# Editing an antibody Fv against a DUF4258 protein

Our target is a DUF4258 domain-containing protein from Chloroflexota: MSANLVITDHARQRMARRNVSKQQLSFILEHGEETHCAGARLVHLRRKDIPEPLRRVDKFARLEGVTVVLSSDSPTVMTVWRNRRHGLRRIRDKPRYSC

Our starting antibody Fv is: VH: EVQLQESGPSLVKPSQTLSLTCSVTGDSPPYQRESWIRKFPGNKLEYMGYIRNVRSTYYHPSLKSRISITRDTSKNQYYLQLNSVTTEDTATYYCASQRKGVWGAGTTVTVSS VL: DIVLTQSPATLSVTPGDSVSLSCRASQSGDFFAHWYQQKSHESPRLLIKYTLEIDSGIPSRFSGSGSGTDFTLSINSVETEDFGMYFCQQKDINFFTFGGGTKLEIK

Computed backbone of the complex, before any changes:
Amino acid sequence: MSANLVITDHARQRMARRNVSKQQLSFILEHGEETHCAGARLVHLRRKDIPEPLRRVDKFARLEGVTVVLSSDSPTVMTVWRNRRHGLRRIRDKPRYSC
Amino acid sequence: EVQLQESGPSLVKPSQTLSLTCSVTGDSPPYQRESWIRKFPGNKLEYMGYIRNVRSTYYHPSLKSRISITRDTSKNQYYLQLNSVTTEDTATYYCASQRKGVWGAGTTVTVSS
Amino acid sequence: DIVLTQSPATLSVTPGDSVSLSCRASQSGDFFAHWYQQKSHESPRLLIKYTLEIDSGIPSRFSGSGSGTDFTLSINSVETEDFGMYFCQQKDINFFTFGGGTKLEIK
Repeated sequence: MSANLVITDHARQRMARRNVSKQQLSFILEHGEETHCAGARLVHLRRKDIPEPLRRVDKFARLEGVTVVLSSDSPTVMTVWRNRRHGLRRIRDKPRYSC
Repeated sequence: EVQLQESGPSLVKPSQTLSLTCSVTGDSPPYQRESWIRKFPGNKLEYMGYIRNVRSTYYHPSLKSRISITRDTSKNQYYLQLNSVTTEDTATYYCASQRKGVWGAGTTVTVSS
Repeated sequence: DIVLTQSPATLSVTPGDSVSLSCRASQSGDFFAHWYQQKSHESPRLLIKYTLEIDSGIPSRFSGSGSGTDFTLSINSVETEDFGMYFCQQKDINFFTFGGGTKLEIK
């Protein structure tokens, strides 16, 4: 049974609102730091995760702080959100996402 | 540093199943995307598929009916199964870590009666 | 399905020449191209990732460019160790494909 990454309708809507294309999603998933929190996998893109030459290219630079939420046990993108630097720390400290 | 090594038979008869193993050593974080790629005579590359976890697989549409990629995390090994092979499956088979951009040395498999 | 067409199929050059290898995608969009070099009896080596980023340890004579459907690998002043096969690749979420390759050979 072959299964590609599935993007939920909710995730597609959030991607559109945050102007994140499928190619940019793939970039975040490739370069971001993955953590396993509260039954989900979070892939978060920090500035240092963006290769130096690409930091000056707007379509990559603006992805800093984007988090992709994946199901822990299926190839499903559940949602996408944007964290400010300090906001990510507060999210990780909440019991639901405590890592 | 991540290193990958393919192993398995170098000769398989038509209609049989090709089974290859990829052994991964070095720093290997969980949830890596591990891939199988093959190179045909004539230097054409085909991305066969990948696995991230036991439920996260992708297979090339032309292979979906006869390919299986599985993982044994306790052994840090990945497996390729290709059923019902023909002479057109003769190729050099590589495993690769997509996130690291690292490929194994490759193993040549000939399908011949 | 995305098809990557590389041209030329073979490029014969003299060391010291500067060359450009083309990779064209069948669909437009925000696709990135990755470039690999493969010499005889070796595994592929990543040269350029995400269209522009030179991989660690790759000589600065290699560079990548392009956008949309058209991508280019450039080699400024080809050296004898550069002869071999060059492949472009796209890594989209659901579209993993390689181009047909360009053979760079000595004239």

The site spans the target's N-terminus, a helical stretch from Lys22 to His31, the following strand, and nearby residues including Asp49, Leu54 and Phe60. Antibody residues carry H: or L: for heavy or light chain, numbered sequentially along each; target residues have no prefix.

All structures and binding changes here are computed, and none has been checked by experiment. Each step is compared with the template, our best design so far.

## L:p.Glu53Ile

We begin in CDR-L2. The starting antibody cannot be placed reliably, so L:Glu53 has no contacts we can trust.

Predicted binding improves, and this becomes the template. Isoleucine rests against Pro53 and Leu54, a nonpolar patch that probably suits it better than a carboxylate.

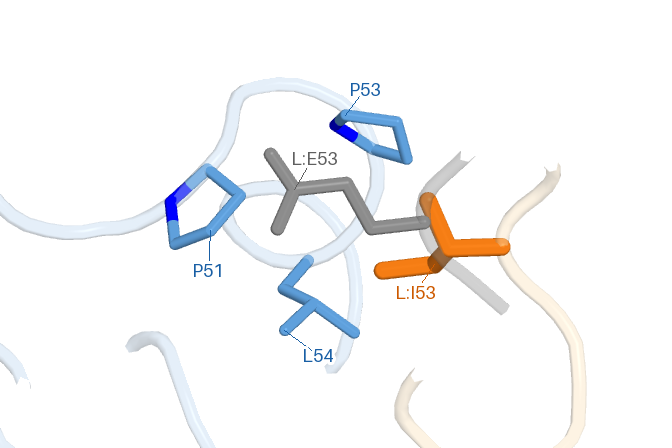
L:p.Glu53Ile near Pro53 and Leu54, with the old side chain gray, the new orange and the target blue. In every panel, a dashed line is a polar contact in that particular model; the description keeps to bonds found in a majority of the models.

## H:p.Gln32Lys

In CDR-H1, H:Gln32 touches Glu30 and hydrogen-bonds to Gly32's backbone.

Predicted binding is unchanged, and the template stays. Lysine finds no lasting partner, and H:Arg52 leaves Leu29, so these contacts seem dispensable here.

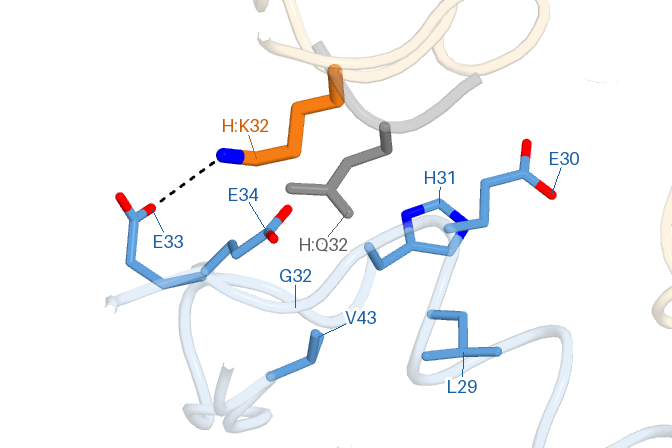
H:p.Gln32Lys beside Leu29 through Glu34.

## L:p.Asp92Asn

L:Asp92, in CDR-L3, only grazes Lys22, Gln23 and Ser26.

Removing its charge leaves predicted binding level, so we keep aspartate. Asparagine just brushes Ser26; there was apparently little to lose.

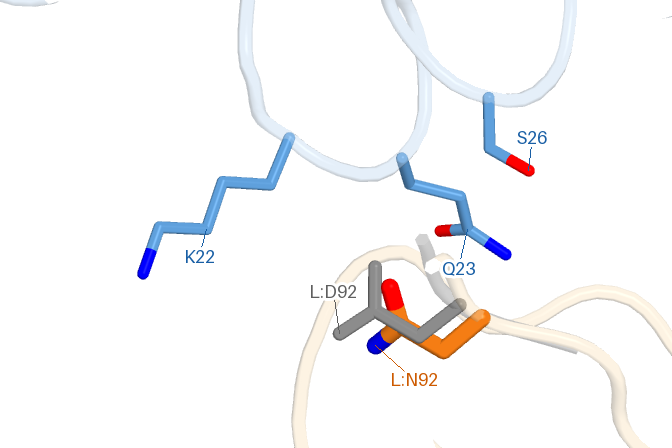
L:p.Asp92Asn near Lys22, Gln23 and Ser26.

## H:p.Thr57Ser

In CDR-H2, H:Thr57 hydrogen-bonds to Met1's backbone.

We see no real change in predicted binding, and threonine stays. Serine merely skims Ala3 and Asn4, though a new bond from H:Arg33 to Leu29's backbone may compensate.

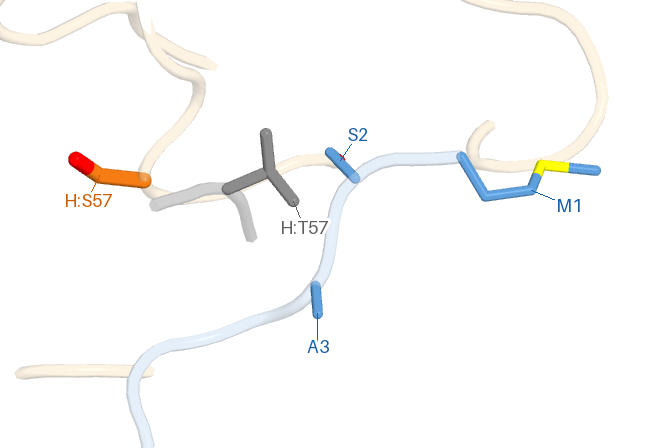
H:p.Thr57Ser beside Met1, Ser2 and Ala3.

## L:p.Ile93Asn

Back in CDR-L3, L:Ile93 nestles among Leu5, Ile7, Leu25 and Leu29.

Predicted binding is reduced, and we discard the edit. The antibody no longer has a dependable placement. A polar amide is likely a poor substitute for a hydrophobic anchor in this cluster.

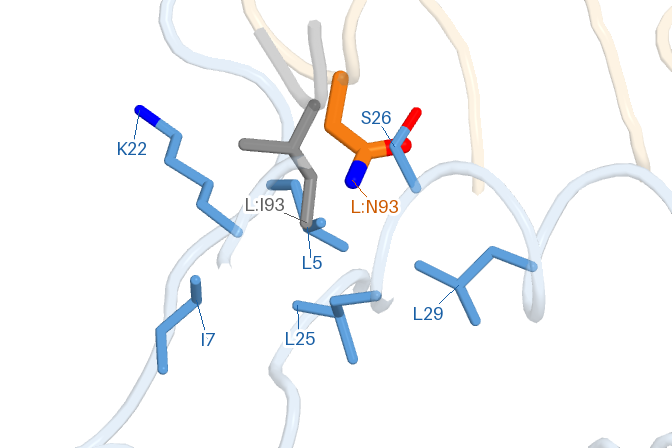
L:p.Ile93Asn with Leu5, Ile7, Leu25 and Leu29.

## H:p.Arg99Ile

H:Arg99, in CDR-H3, lies against His31 and hydrogen-bonds to its backbone.

Predicted binding holds steady, as does the template. Isoleucine hardly reaches Glu30, and some CDR-L3 contacts lapse. The contacts don't explain why these losses are tolerated.

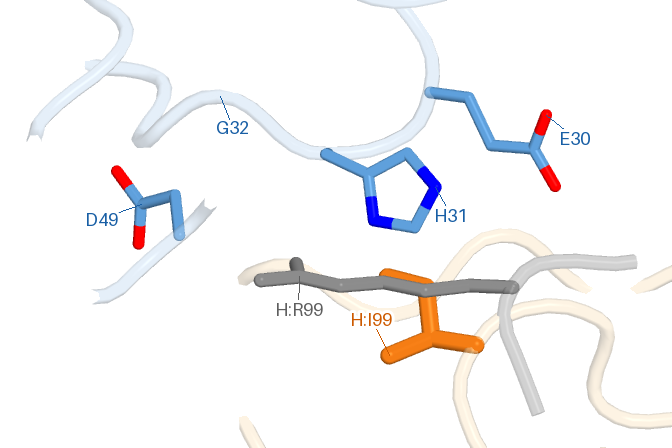
H:p.Arg99Ile near Glu30, His31 and Asp49.

## H:p.Tyr58His

In CDR-H2, H:Tyr58 leans on Asn4.

The smaller ring leaves predicted binding unchanged and is not adopted. Histidine meets Leu5 instead. H:Arg33 gains backbone bonds to Glu30 and Gly32 while H:Arg99 loses its bond to His31, perhaps an even trade.

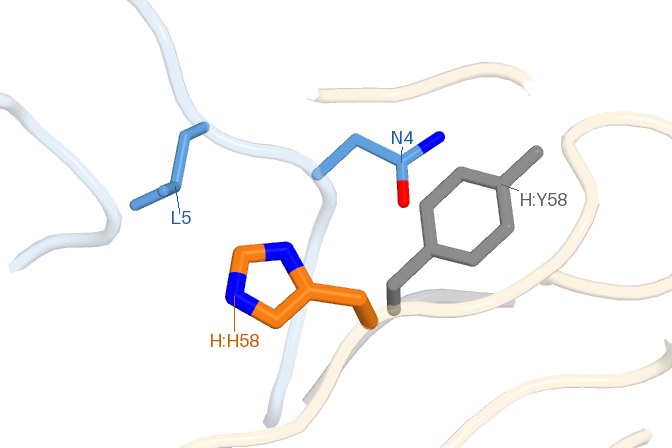
H:p.Tyr58His near Asn4 and Leu5, with the old binder overlaid on the new pose.

## H:p.Arg99Lys

This step keeps the positive charge where H:Arg99 meets His31.

Predicted binding is about the same, so arginine remains. Lysine touches His31 without the hydrogen bond, suggesting that bond contributes little.

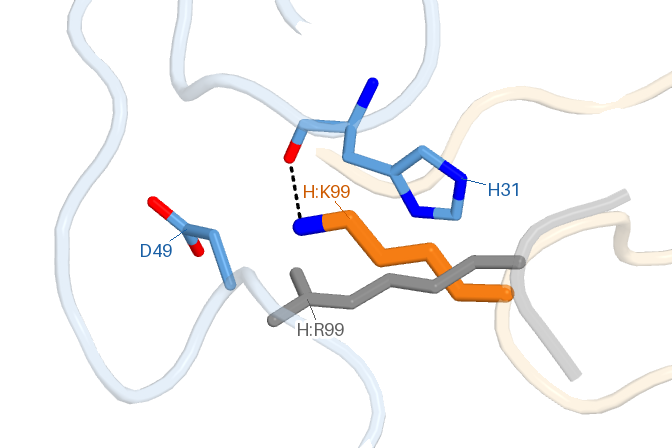
H:p.Arg99Lys near His31 and Asp49, with the old binder overlaid on the new pose.

## H:p.Arg99Leu

Now leucine replaces that same arginine against His31.

Again predicted binding is unchanged, and we keep the template. Leucine contacts Glu30 and His31. Taken together, these variants suggest the position needs neither charge nor a side-chain hydrogen bond.

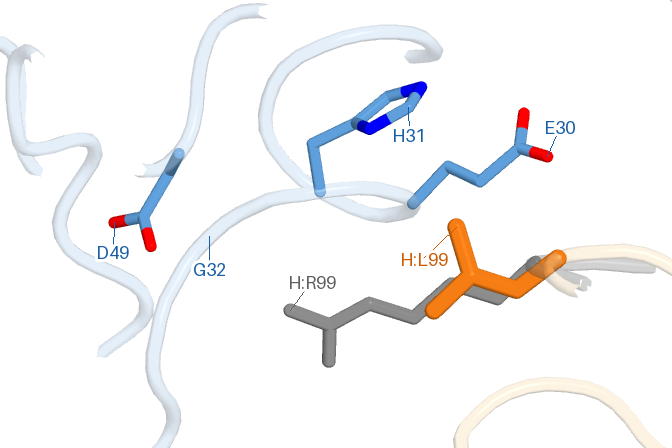
H:p.Arg99Leu near Glu30, His31 and Asp49.

## L:p.Asn94Glu

L:Asn94, in CDR-L3, touches Asn4 and Leu5 and hydrogen-bonds to Leu5's backbone.

With predicted binding unmoved, asparagine stays. Glutamate contacts Ser2 and forms a salt bridge with Lys22, which may only offset the lost hold on Leu5.

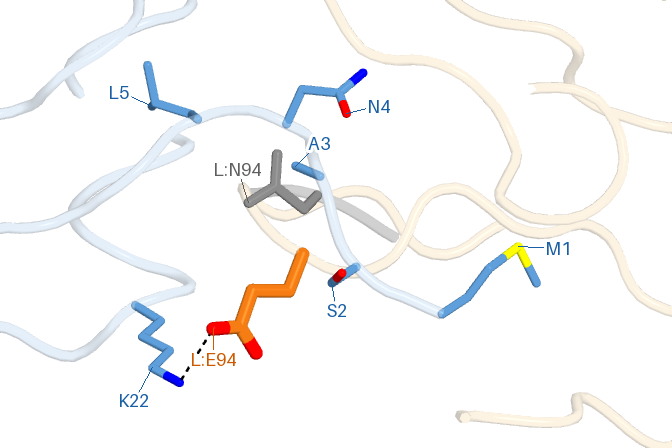
L:p.Asn94Glu with Met1 through Leu5 and Lys22.

## L:p.Phe95Tyr

Next door, L:Phe95 makes no persistent contact with the target.

Adding a hydroxyl makes no appreciable difference to predicted binding, so we leave it out. Tyrosine also stays clear of the target, the likely reason.

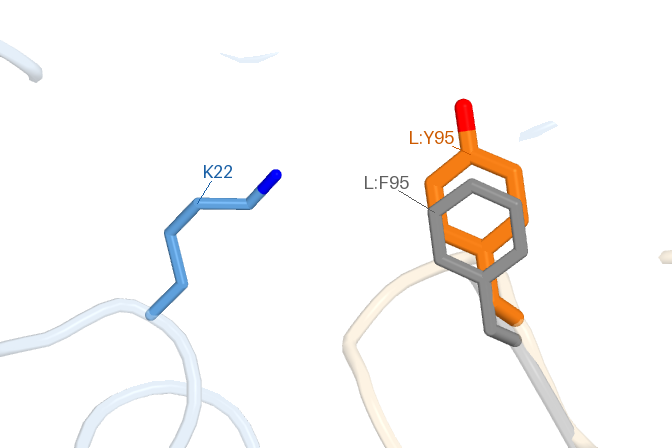
L:p.Phe95Tyr shown with Lys22.

## H:p.Pro29Ile/p.Tyr31Gly/p.Thr57Leu

Here the edits come together. In CDR-H1, H:Pro29 has no regular partner and H:Tyr31 grazes Glu34; in CDR-H2, H:Thr57 bonds to Met1's backbone.

The combination improves predicted binding and becomes the template. H:Ile29 remains unengaged, and H:Gly31 still only brushes Glu34. H:Leu57 touches Pro75 and makes a main-chain hydrogen bond with Leu5. That could help, as could altered CDR-H1 flexibility, but we cannot credit any single edit.

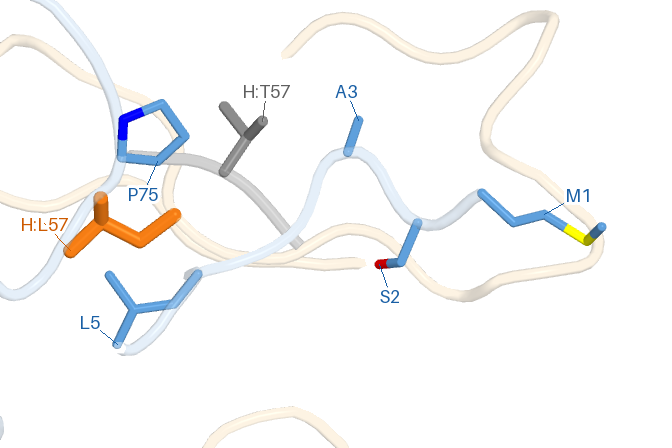
H:p.Thr57Leu with the target's N-terminal residues and Pro75.

## H:p.Arg33Glu

In CDR-H1, H:Arg33 lies against Leu29 and Glu30.

Reversing the charge reduces predicted binding, so the template stands. The new carboxylate sits close to Glu30, and repulsion is the likely cost.

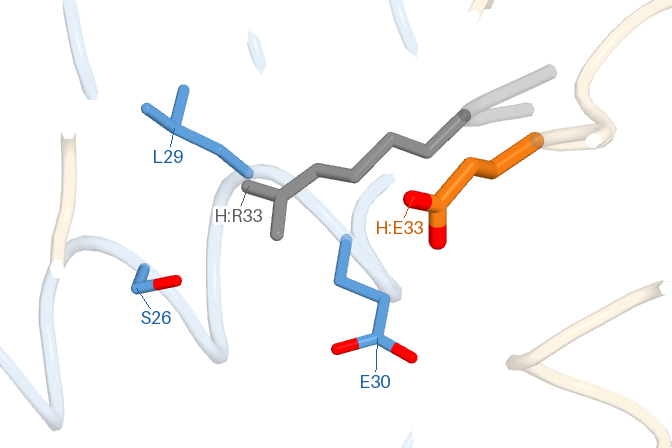
H:p.Arg33Glu near Ser26, Leu29 and Glu30.

## H:p.Arg33Pro

We replace that arginine beside Leu29 and Glu30 again, now with proline.

Predicted binding is improved, and we carry the edit forward. Proline rests on Glu30, while H:Asn53 reaches Glu34 and H:Gln98 reaches Glu30. Positive charge is apparently unnecessary here; a compact, neutral ring may steady the loop without repelling Glu30.

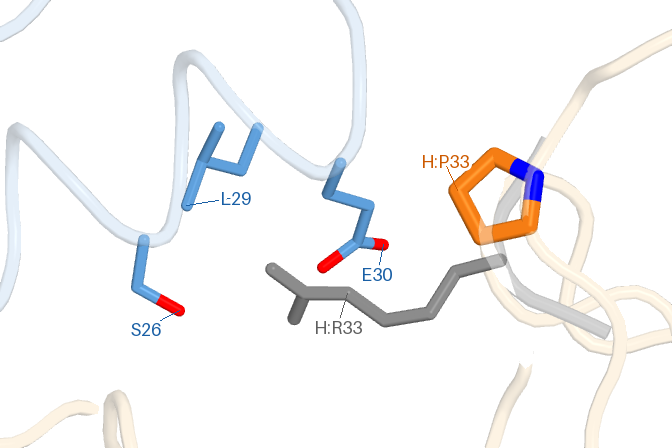
H:p.Arg33Pro near Ser26, Leu29 and Glu30.

## H:p.Gln32Lys on the current template

We revisit H:Gln32, which now has no lasting target contact.

Predicted binding improves, giving us a new template. Lysine forms a salt bridge with Asp49, bonds to His31's backbone and lies along Gly32 and Glu33, despite positive Arg46 nearby. H:Ile29 now meets Glu33, and H:Gly31 pairs backbones with Glu34. This edit was neutral earlier, so the intervening changes probably position lysine to reach its partners.

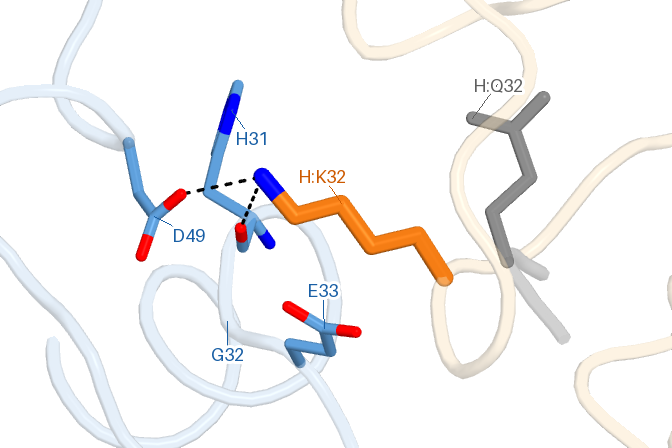
H:p.Gln32Lys with His31, Gly32, Glu33 and Asp49.

## L:p.Gly29Val

In CDR-L1, L:Gly29 makes no consistent contact with the target.

Predicted binding is greatly reduced, and we retain glycine. Valine scarcely touches Gln23, yet across the interface CDR-H1 loses contacts with Gly32, Glu33 and Glu34. Glycine may allow a backbone shape that branched valine resists, so the swap could shift the whole antibody.

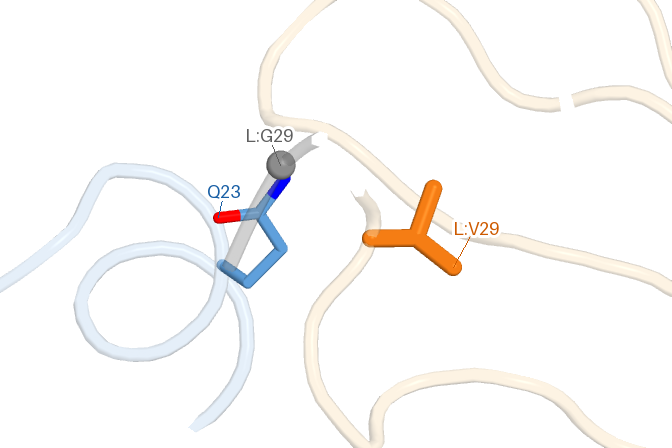
L:p.Gly29Val near Gln23, with the old binder overlaid on the new pose.

## What this target wants

Our best design carries L:p.Glu53Ile and H:p.Pro29Ile/p.Tyr31Gly/p.Gln32Lys/p.Arg33Pro/p.Thr57Leu: VH: EVQLQESGPSLVKPSQTLSLTCSVTGDSIPGKPESWIRKFPGNKLEYMGYIRNVRSLYYHPSLKSRISITRDTSKNQYYLQLNSVTTEDTATYYCASQRKGVWGAGTTVTVSS VL: DIVLTQSPATLSVTPGDSVSLSCRASQSGDFFAHWYQQKSHESPRLLIKYTLIIDSGIPSRFSGSGSGTDFTLSINSVETEDFGMYFCQQKDINFFTFGGGTKLEIK

Its predicted binding is greatly improved over the start, though the modelled interface is only moderately certain.

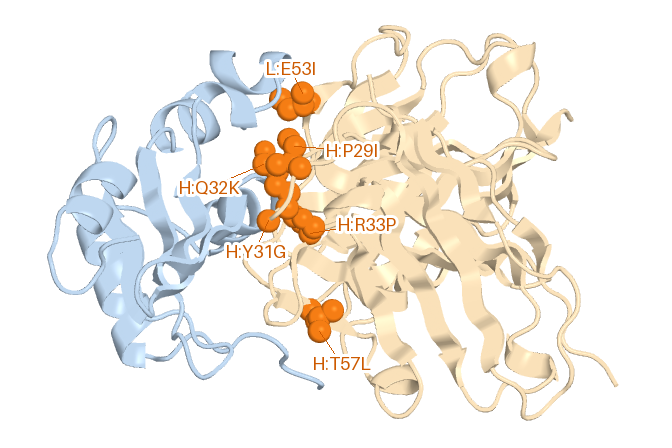
The final complex, with the target pale blue, the binder pale orange and changed side chains as orange spheres.

The predictions favor hydrophobic side chains at L:93, in the Leu5, Ile7, Leu25 and Leu29 cluster, and at L:53, against Leu54. The aromatics L:Phe32 and L:Tyr50, never edited, cover Phe60.

They also favor complementary charges: H:Lys32 with Asp49, once the heavy-chain loops are remodelled and H:33 is proline. The final model adds salt bridges from H:Arg52 to Glu34, L:Lys91 to Glu30 and L:Asp92 to Lys22, while L:Asn94 holds the N-terminal backbone. H:99 tolerated varied side chains in the earlier template.

What the predictions suggest avoiding is a polar residue at L:93, negative charge at H:33 beside Glu30, and bulk in place of L:Gly29, even though that glycine makes no steady contact itself.